# A nanobody at the helices of a histidine kinase domain

The target is a signal transduction histidine kinase dimerisation/phosphoacceptor domain-containing protein from Katanobacteria.

Target sequence: MSDINIKKIRDLLHNVNSPITTIMGYSELIQRKYTEGNINDPEKVIDWIKAIHGETLRIRDYVKDISEEVSEIKEE

Starting nanobody: QVQLQESGGGLVQAGGSLRLSCTYSGQTSSIVLTGWFRQAPGKERETVATITASSSFTQYADAVKGRFTISRDNAKDTVYLEMNSLKPEDTAVYYCASRDEDSPGPTFSNWGQGTQVTVSS

Predicted structure:
Amino acid sequence: MSDINIKKIRDLLHNVNSPITTIMGYSELIQRKYTEGNINDPEKVIDWIKAIHGETLRIRDYVKDISEEVSEIKEE
Amino acid sequence: QVQLQESGGGLVQAGGSLRLSCTYSGQTSSIVLTGWFRQAPGKERETVATITASSSFTQYADAVKGRFTISRDNAKDTVYLEMNSLKPEDTAVYYCASRDEDSPGPTFSNWGQGTQVTVSS
């Protein structure tokens, strides 16, 4: 087991929190706007969904990198 | 448009504490995310902590986790960064920033002018 690989995995896991924060922020915005009847521009809603989707892709990339680091750990 | 103003920076000895404040004005109901960032001389600006507008989720850089706390007071339109156990490597200009409903890109679009934090050994 490599201490370097464990540190890389911890760093990647911590990096996932940033896109989660963005996803939560924009999903809460959409819910608030809908609940208040304040959706006046559908193009803005699409932009907010694109931001969420983009951050989901960042999470996918971090998960892929984590999987690659885990596969390098020798099972002993 | 949201305007941001930082305060609370200063000189502090290692192991000490500071509390930074960032007051929002303008269309503050449009804020989606807020955060604190820092830039040390010769280094790139880095994320310190972010928080959702409802305070439902927070994120911290590894270097500050367990020592810094981000929080919001929506009644005062203010976000705070409580910094404890300060180290010389925390020395930087600290910026607050926001992303609002009209800036859904990957970066924060509204920035304060910054406040200096200097941690002496």

Every structure and every change in binding described here is computed, not measured.

## The three binding loops

With V32S/R99W/E101Q, the binder is predicted to be far looser than the starting design, the initial running best. In that design, numbered sequentially along each chain, CDR1's V32 rests against target G25, Y26 and L29. In CDR3, R99 hydrogen-bonds to target T22 and E101 forms salt bridges with target K33 and K44. The mutations remove a nonpolar contact and a negative charge while adding a bulky ring. No reliable pose emerges, and their effects cannot be separated.

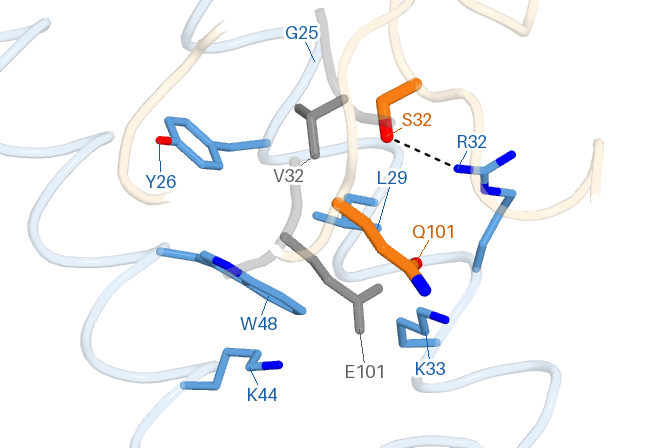
Binder mutations E101Q and V32S near target G25, Y26, L29, K33 and K44, with old side chains gray, new ones orange and target residues blue. Here and below, any dashes link polar atoms that lie close in one sampled model; the discussion ignores those that don't recur across predictions.

The bottom line on S29A/S56G/F57P/D100Y is much poorer predicted binding. In the binder's CDR2, F57 covers target N17, I20, T21 and M24, and S56 hydrogen-bonds to target E28. Proline cannot offer that aromatic surface and constrains the backbone, making it a plausible culprit. But CDR1's S29, which grazes target R32, and CDR3's D100 change too, and the resulting pose is uncertain.

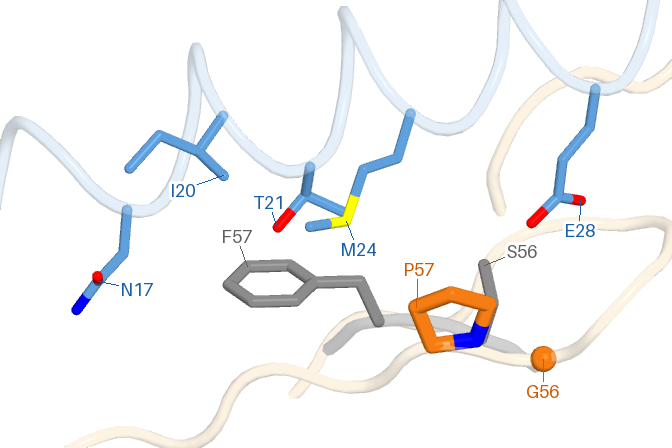
Binder mutations F57P and S56G beside target N17, I20, T21, M24 and E28.

The thing to know about D100Q is that it is expected to weaken the interaction. Binder D100 hydrogen-bonds to target Y26 through the backbone, which glutamine could in principle also do, yet the design finds no dependable placement. The aspartate side chain may help shape CDR3.

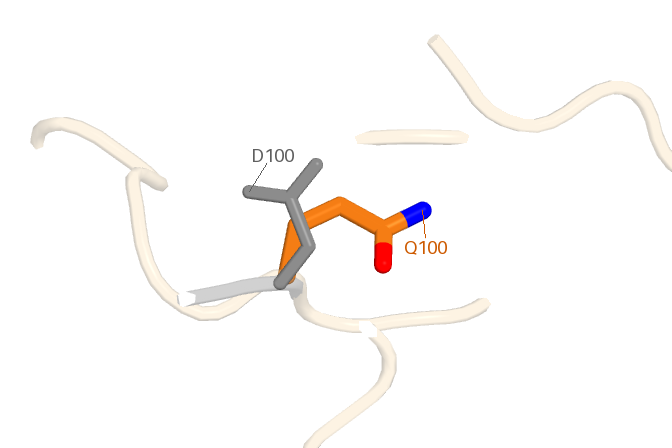
Binder mutation D100Q, with no target residue near enough to draw.

## CDR2 and the target's E28

S54G leaves the binder likely on par with the running best and is not kept. The serine's hydrogen bond to target E28 gives way to a backbone bond from glycine, and binder T52 and S56 make new bonds to the same glutamate. Binder I31 gains a backbone bond to target R32, while S103 and P104 lose contact with target Y26. The serine seems dispensable, perhaps because the loop has other donors for E28.

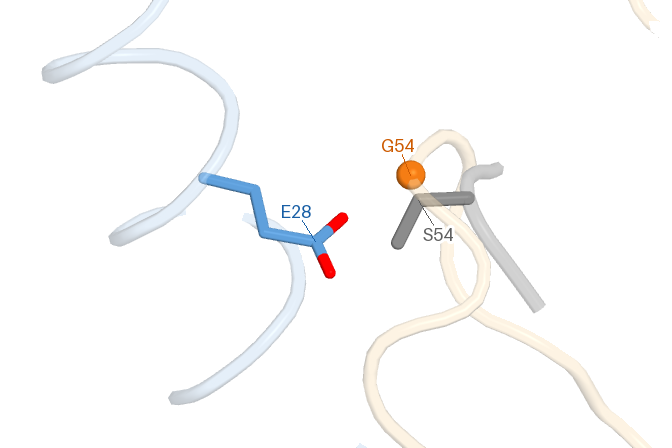
Binder mutation S54G next to target E28.

For L33F/I51V/T52G, the bottom line is a large predicted loss of binding. Binder L33 sits against target T21 and T22, and binder T52 against target T21 and M24, while I51 has no lasting contact. Phenylalanine may crowd the helix and glycine may leave a gap, but without a trustworthy pose both remain conjecture.

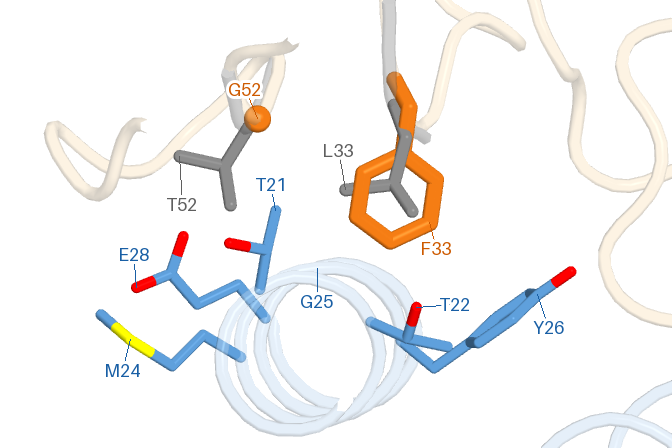
Binder mutations L33F and T52G facing target T21, T22, M24 and E28.

## CDR3 and the target's lysines

What matters about Q59K/E101R/D102N/S103L is that it greatly weakens the modelled interaction. Binder E101 and D102 both pair with target K44, and E101 also with K33. Reversing one charge and neutralizing the other plausibly turns attraction into repulsion. The design also alters binder Q59, against target N17 and S18, and S103, backbone-bonded to target Y26. It has no clear pose that would apportion the loss.

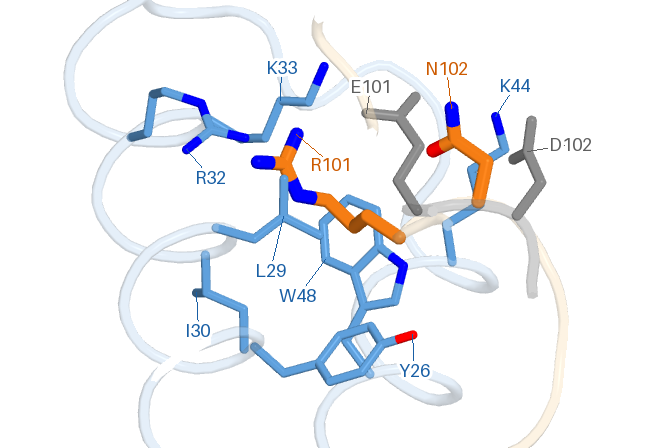
Binder mutations E101R and D102N, overlaid on the earlier design's pose near target K33, K44 and W48.

With L33K/F57N/E101M, the binder is likely far looser than the running best. Binder L33 and F57, which flank target T21, become charged and polar respectively, while E101 loses the charge that pairs with the target's lysines. No convincing pose results. Losing nonpolar cover over the helix is a reasonable explanation, though no mutation is isolated.

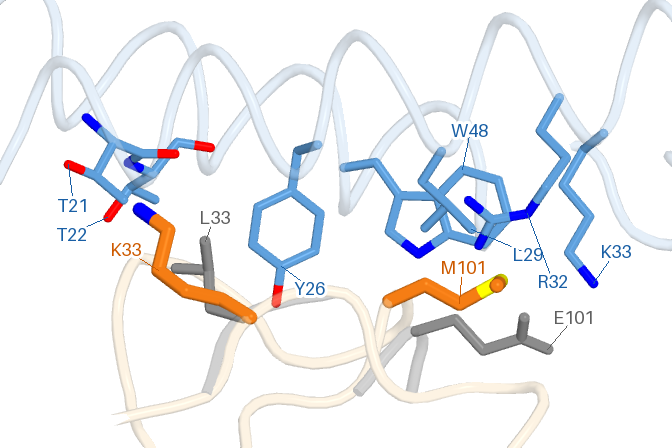
Binder mutations E101M and L33K, superimposed on the earlier design's pose near target T21, T22, K33 and W48.

The bottom line on D100E is poorer predicted binding. Glutamate preserves the charge of this binder residue and adds only a methylene, yet the pose becomes uncertain, and with it the backbone bond to target Y26. Negative charge alone is evidently insufficient here.

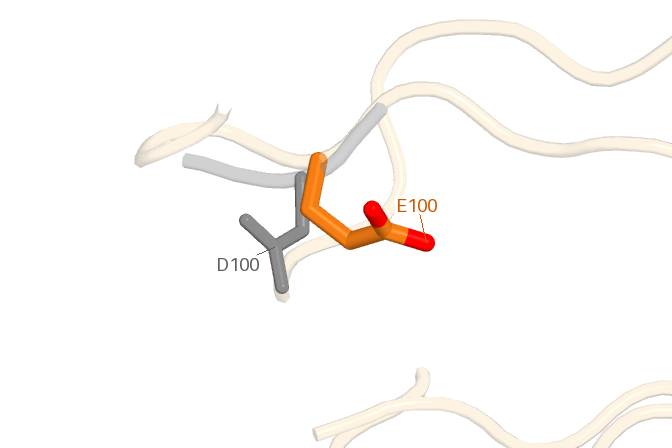
Binder mutation D100E, with no target residue within drawing range.

The point about D100H is that it, too, weakens the computed interaction, again without a settled pose. Glutamine, glutamate and histidine all fall short of aspartate in the binder. Its short carboxylate may brace the loop that meets target Y26, although the contacts do not establish this.

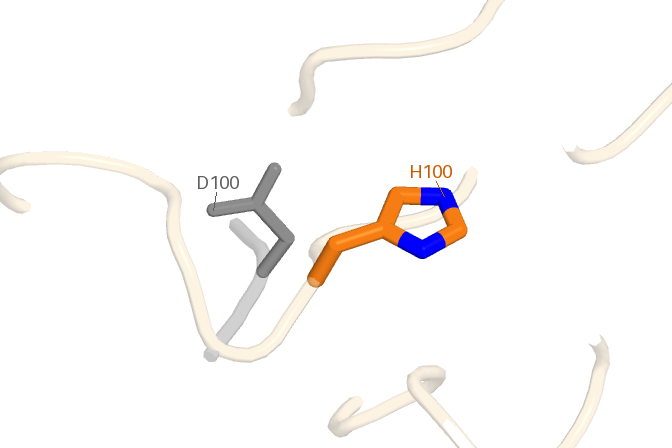
Binder mutation D100H, shown without target residues because none lies close enough.

## CDR2 and CDR3 along the helix from T21 to R32

A53M/S54D/T107E makes the binder likely tighter than the running best, and all three mutations are carried forward. In CDR2, M53 brushes target E28 and R32, where alanine had no steady contact. D54 lies against E28 in place of serine's hydrogen bond, while CDR3 position 107 still has no regular partner.

Elsewhere in the binder, I31 gains a backbone bond to target R32, L33 shifts from target T22 to G25, V32 leaves target L29, and S56 loses its bond to E28. An acid beside a glutamate is an unlikely benefit, though nearby R32 may compensate. The contacts do not single out a cause.

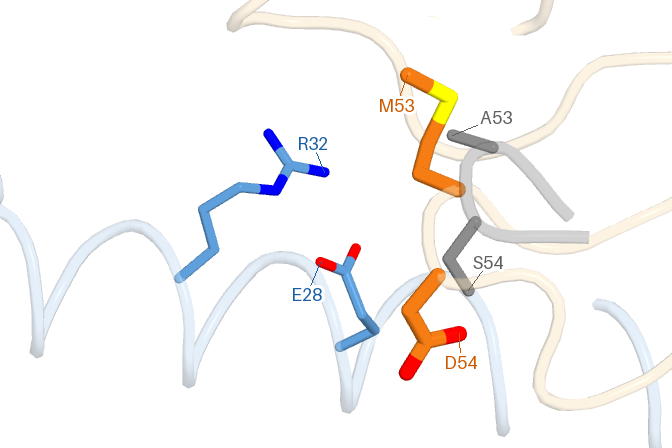
Binder mutations S54D and A53M beside target E28 and R32.

The bottom line on T50L is essentially unaffected binding in the prediction, so threonine stays. In CDR2, leucine packs against target T21, which threonine only skims. Binder M53 also settles against target R32, and Q59 hydrogen-bonds to T21. These added contacts bring no evident advantage.

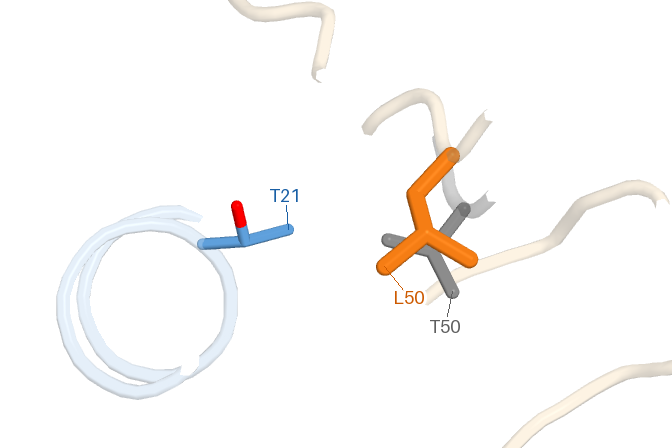
Binder mutation T50L next to target T21.

The thing to know about R99L is that it strengthens the predicted interaction, and it joins the running best. By now binder R99 both hydrogen-bonds to target Y26 and packs against it. Leucine keeps the packing and gives up the bond. Since this is the only mutation, the gain belongs to it. A compact nonpolar side chain probably covers the ring without the cost of partly burying a charge.

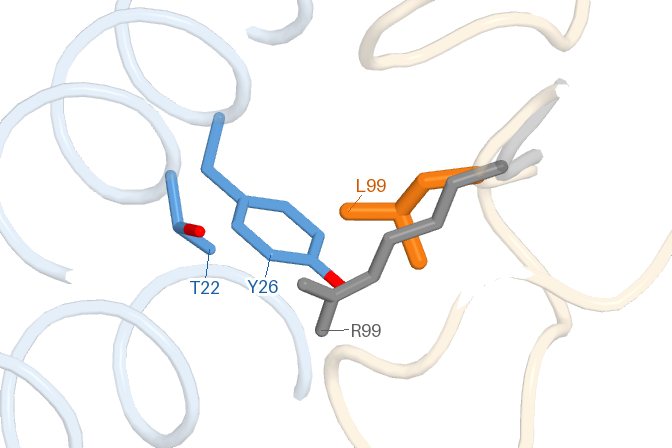
Binder mutation R99L near target T22 and Y26.

With S56G, predicted binding stays about level with the running best, and the mutation is set aside. The serine's glancing contact with target M24 disappears, while binder T52 and the backbone at M53 and D54 gain hydrogen bonds to target E28. Glycine may let CDR2 curl around the carboxylate, but without a clear net benefit.

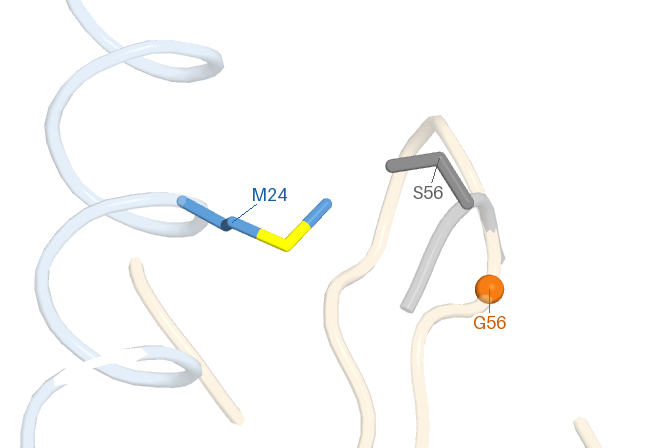
Binder mutation S56G near target M24.

For L33I/F57Y/L99V, the bottom line is poorer modelled binding. Binder Y57 retains phenylalanine's packing and adds a hydrogen bond to target N17, and CDR2 gains bonds to target E28. However, binder I33 keeps target T21 but loses G25, V99 scarcely reaches target Y26, and framework residue D62 loses target H14. The new bonds apparently fail to offset these losses, though no single mutation can be blamed.

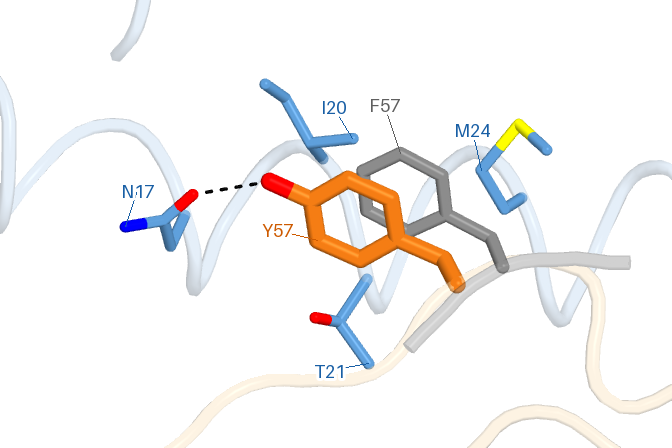
Binder mutation F57Y against target N17, I20, T21 and M24.

The point about T50L, now tried with L99 in place, is that it leaves the predicted interaction much as it is. Leucine again makes fuller contact with target T21, and binder Q59 again hydrogen-bonds there. Position 50 seems to tolerate the extra bulk without rewarding it, and threonine remains.

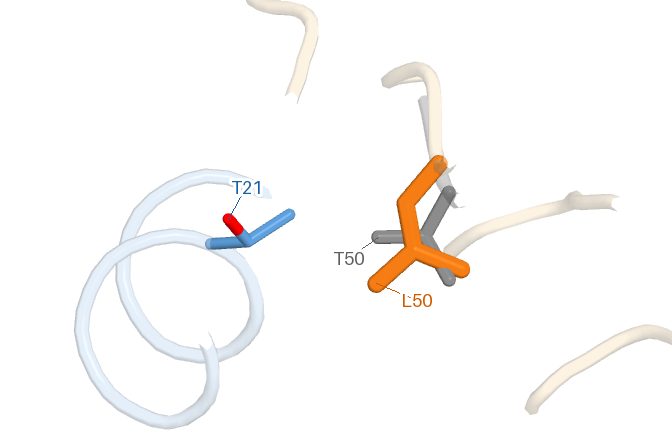
Binder mutation T50L beside target T21 in the L99 background.

## The loops around the target's Y26, K33 and W48

D54P/L99Y/P106E leaves the binder likely far looser than the running best. Proline removes a backbone donor beside target E28, tyrosine enlarges the binder residue resting on target Y26, and glutamate replaces a CDR3 proline that lightly contacts target T22, Y26 and E55. Loop strain, crowding or repulsion from E55 could each contribute, but the pose is too uncertain to say.

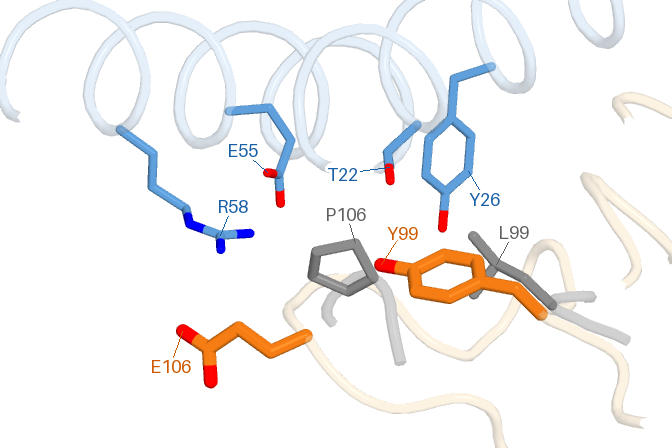
Binder mutations L99Y and P106E near target T22, Y26 and E55.

The bottom line on S29D/L99I/P106A is little change in expected binding, and the design is not kept. Binder D29 preserves the backbone bond to target R32 but brings a like charge near target E36. Binder I99 touches target Y26 more lightly than leucine does, whereas A106 sits more firmly against it than proline. Small gains and losses may cancel.

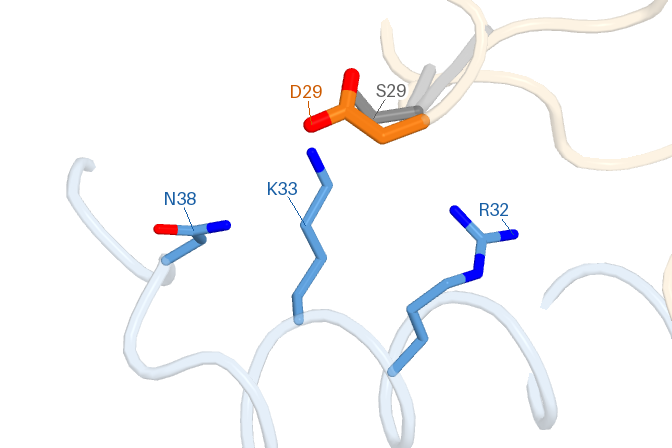
Binder mutation S29D near target R32, K33 and N38.

What matters about T34I/S56G/L99I/E101G is that it strengthens the predicted interaction, making this the running best. Binder G101 gives up glutamate's salt bridges to target K33 and K44 and its packing on W48, but retains the backbone bond to W48. Binder S29 and S30 now hydrogen-bond to K33, and T52 to target E28. I99 maintains the packing on target Y26, while neither I34 nor G56 has a steady target contact.

The salt bridges from position 101 are therefore dispensable in this setting, perhaps because CDR1 takes over at K33. S56G alone makes little difference, and the other mutations are never isolated, so the credit goes to the combination.

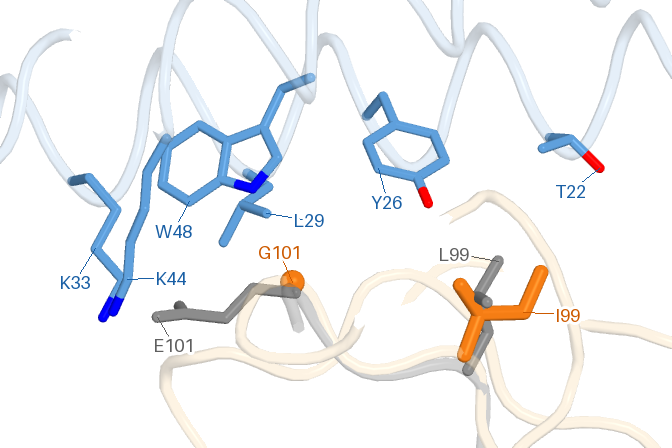
Binder mutations E101G and L99I among target Y26, L29, K33, K44 and W48.

With T52Y/S55T/I99M/G101K, the binder is predicted to be far looser than the running best, which stands. Binder T52 packs against target M24 and, like S55, hydrogen-bonds to target E28, so larger side chains may disrupt this turn. Methionine replaces the branched residue on target Y26, and lysine brings positive charge toward target K33 and K44. No credible pose distinguishes these possibilities.

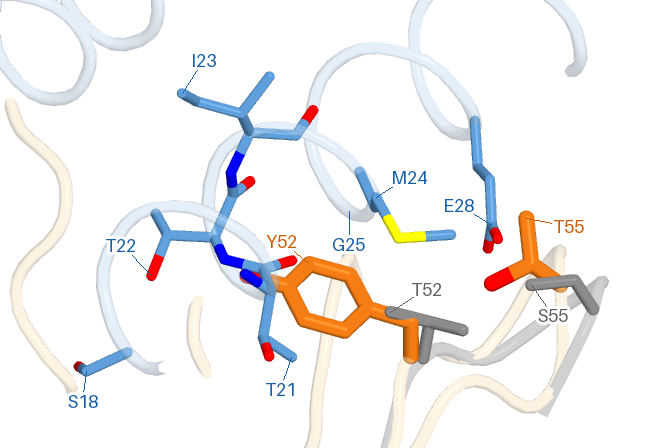
Binder mutations T52Y and S55T, placed on the earlier design's pose near target T21, M24, G25 and E28.

## The interface as a whole

The best design overall carries T34I/A53M/S54D/S56G/R99I/E101G/T107E. It is predicted to bind far better than the starting nanobody, with moderate confidence in the modelled interface.

Final sequence: QVQLQESGGGLVQAGGSLRLSCTYSGQTSSIVLIGWFRQAPGKERETVATITMDSGFTQYADAVKGRFTISRDNAKDTVYLEMNSLKPEDTAVYYCASIDGDSPGPEFSNWGQGTQVTVSS

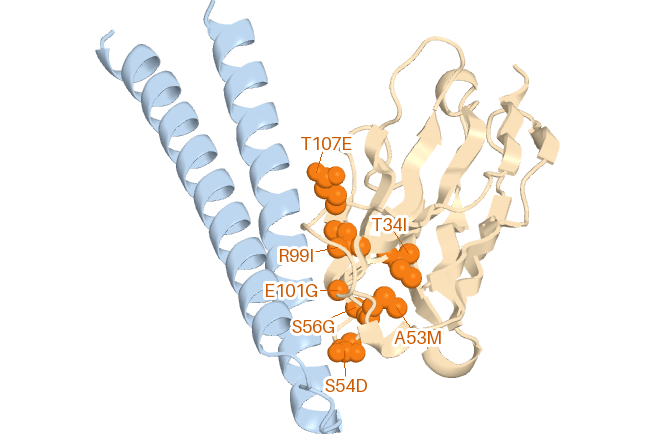
The whole final complex, with the target pale blue, the binder pale orange and side chains that differ from the start as orange spheres.

The predictions favor nonpolar cover over target T21, M24, G25 and Y26, supplied by binder V32, L33, F57, P106 and a branched aliphatic residue at 99. The clearest evidence is leucine's advantage over arginine at 99, and isoleucine serves there in the best design. Aromatic residues at 99 appear only in much poorer combinations.

Around that patch, the models favor polar partners. Target E28 takes hydrogen bonds from the small hydroxyl side chains of binder T52 and S55 and from the CDR2 backbone. Target R32 pairs with binder D54 and the CDR1 backbone, and target K33 with binder S29 and S30. Binder D102 supplies an acid for target K44, G101 a backbone bond to target W48, and framework D62 a hydrogen bond to target H14.

The predictions favor keeping aspartate at binder position 100, where every single replacement tried fares worse. More tentatively, since the evidence comes from combined mutations, they argue against positive charge at 101, proline at 54 or 57, bulk at 52, and polar replacements for V32, L33 or F57.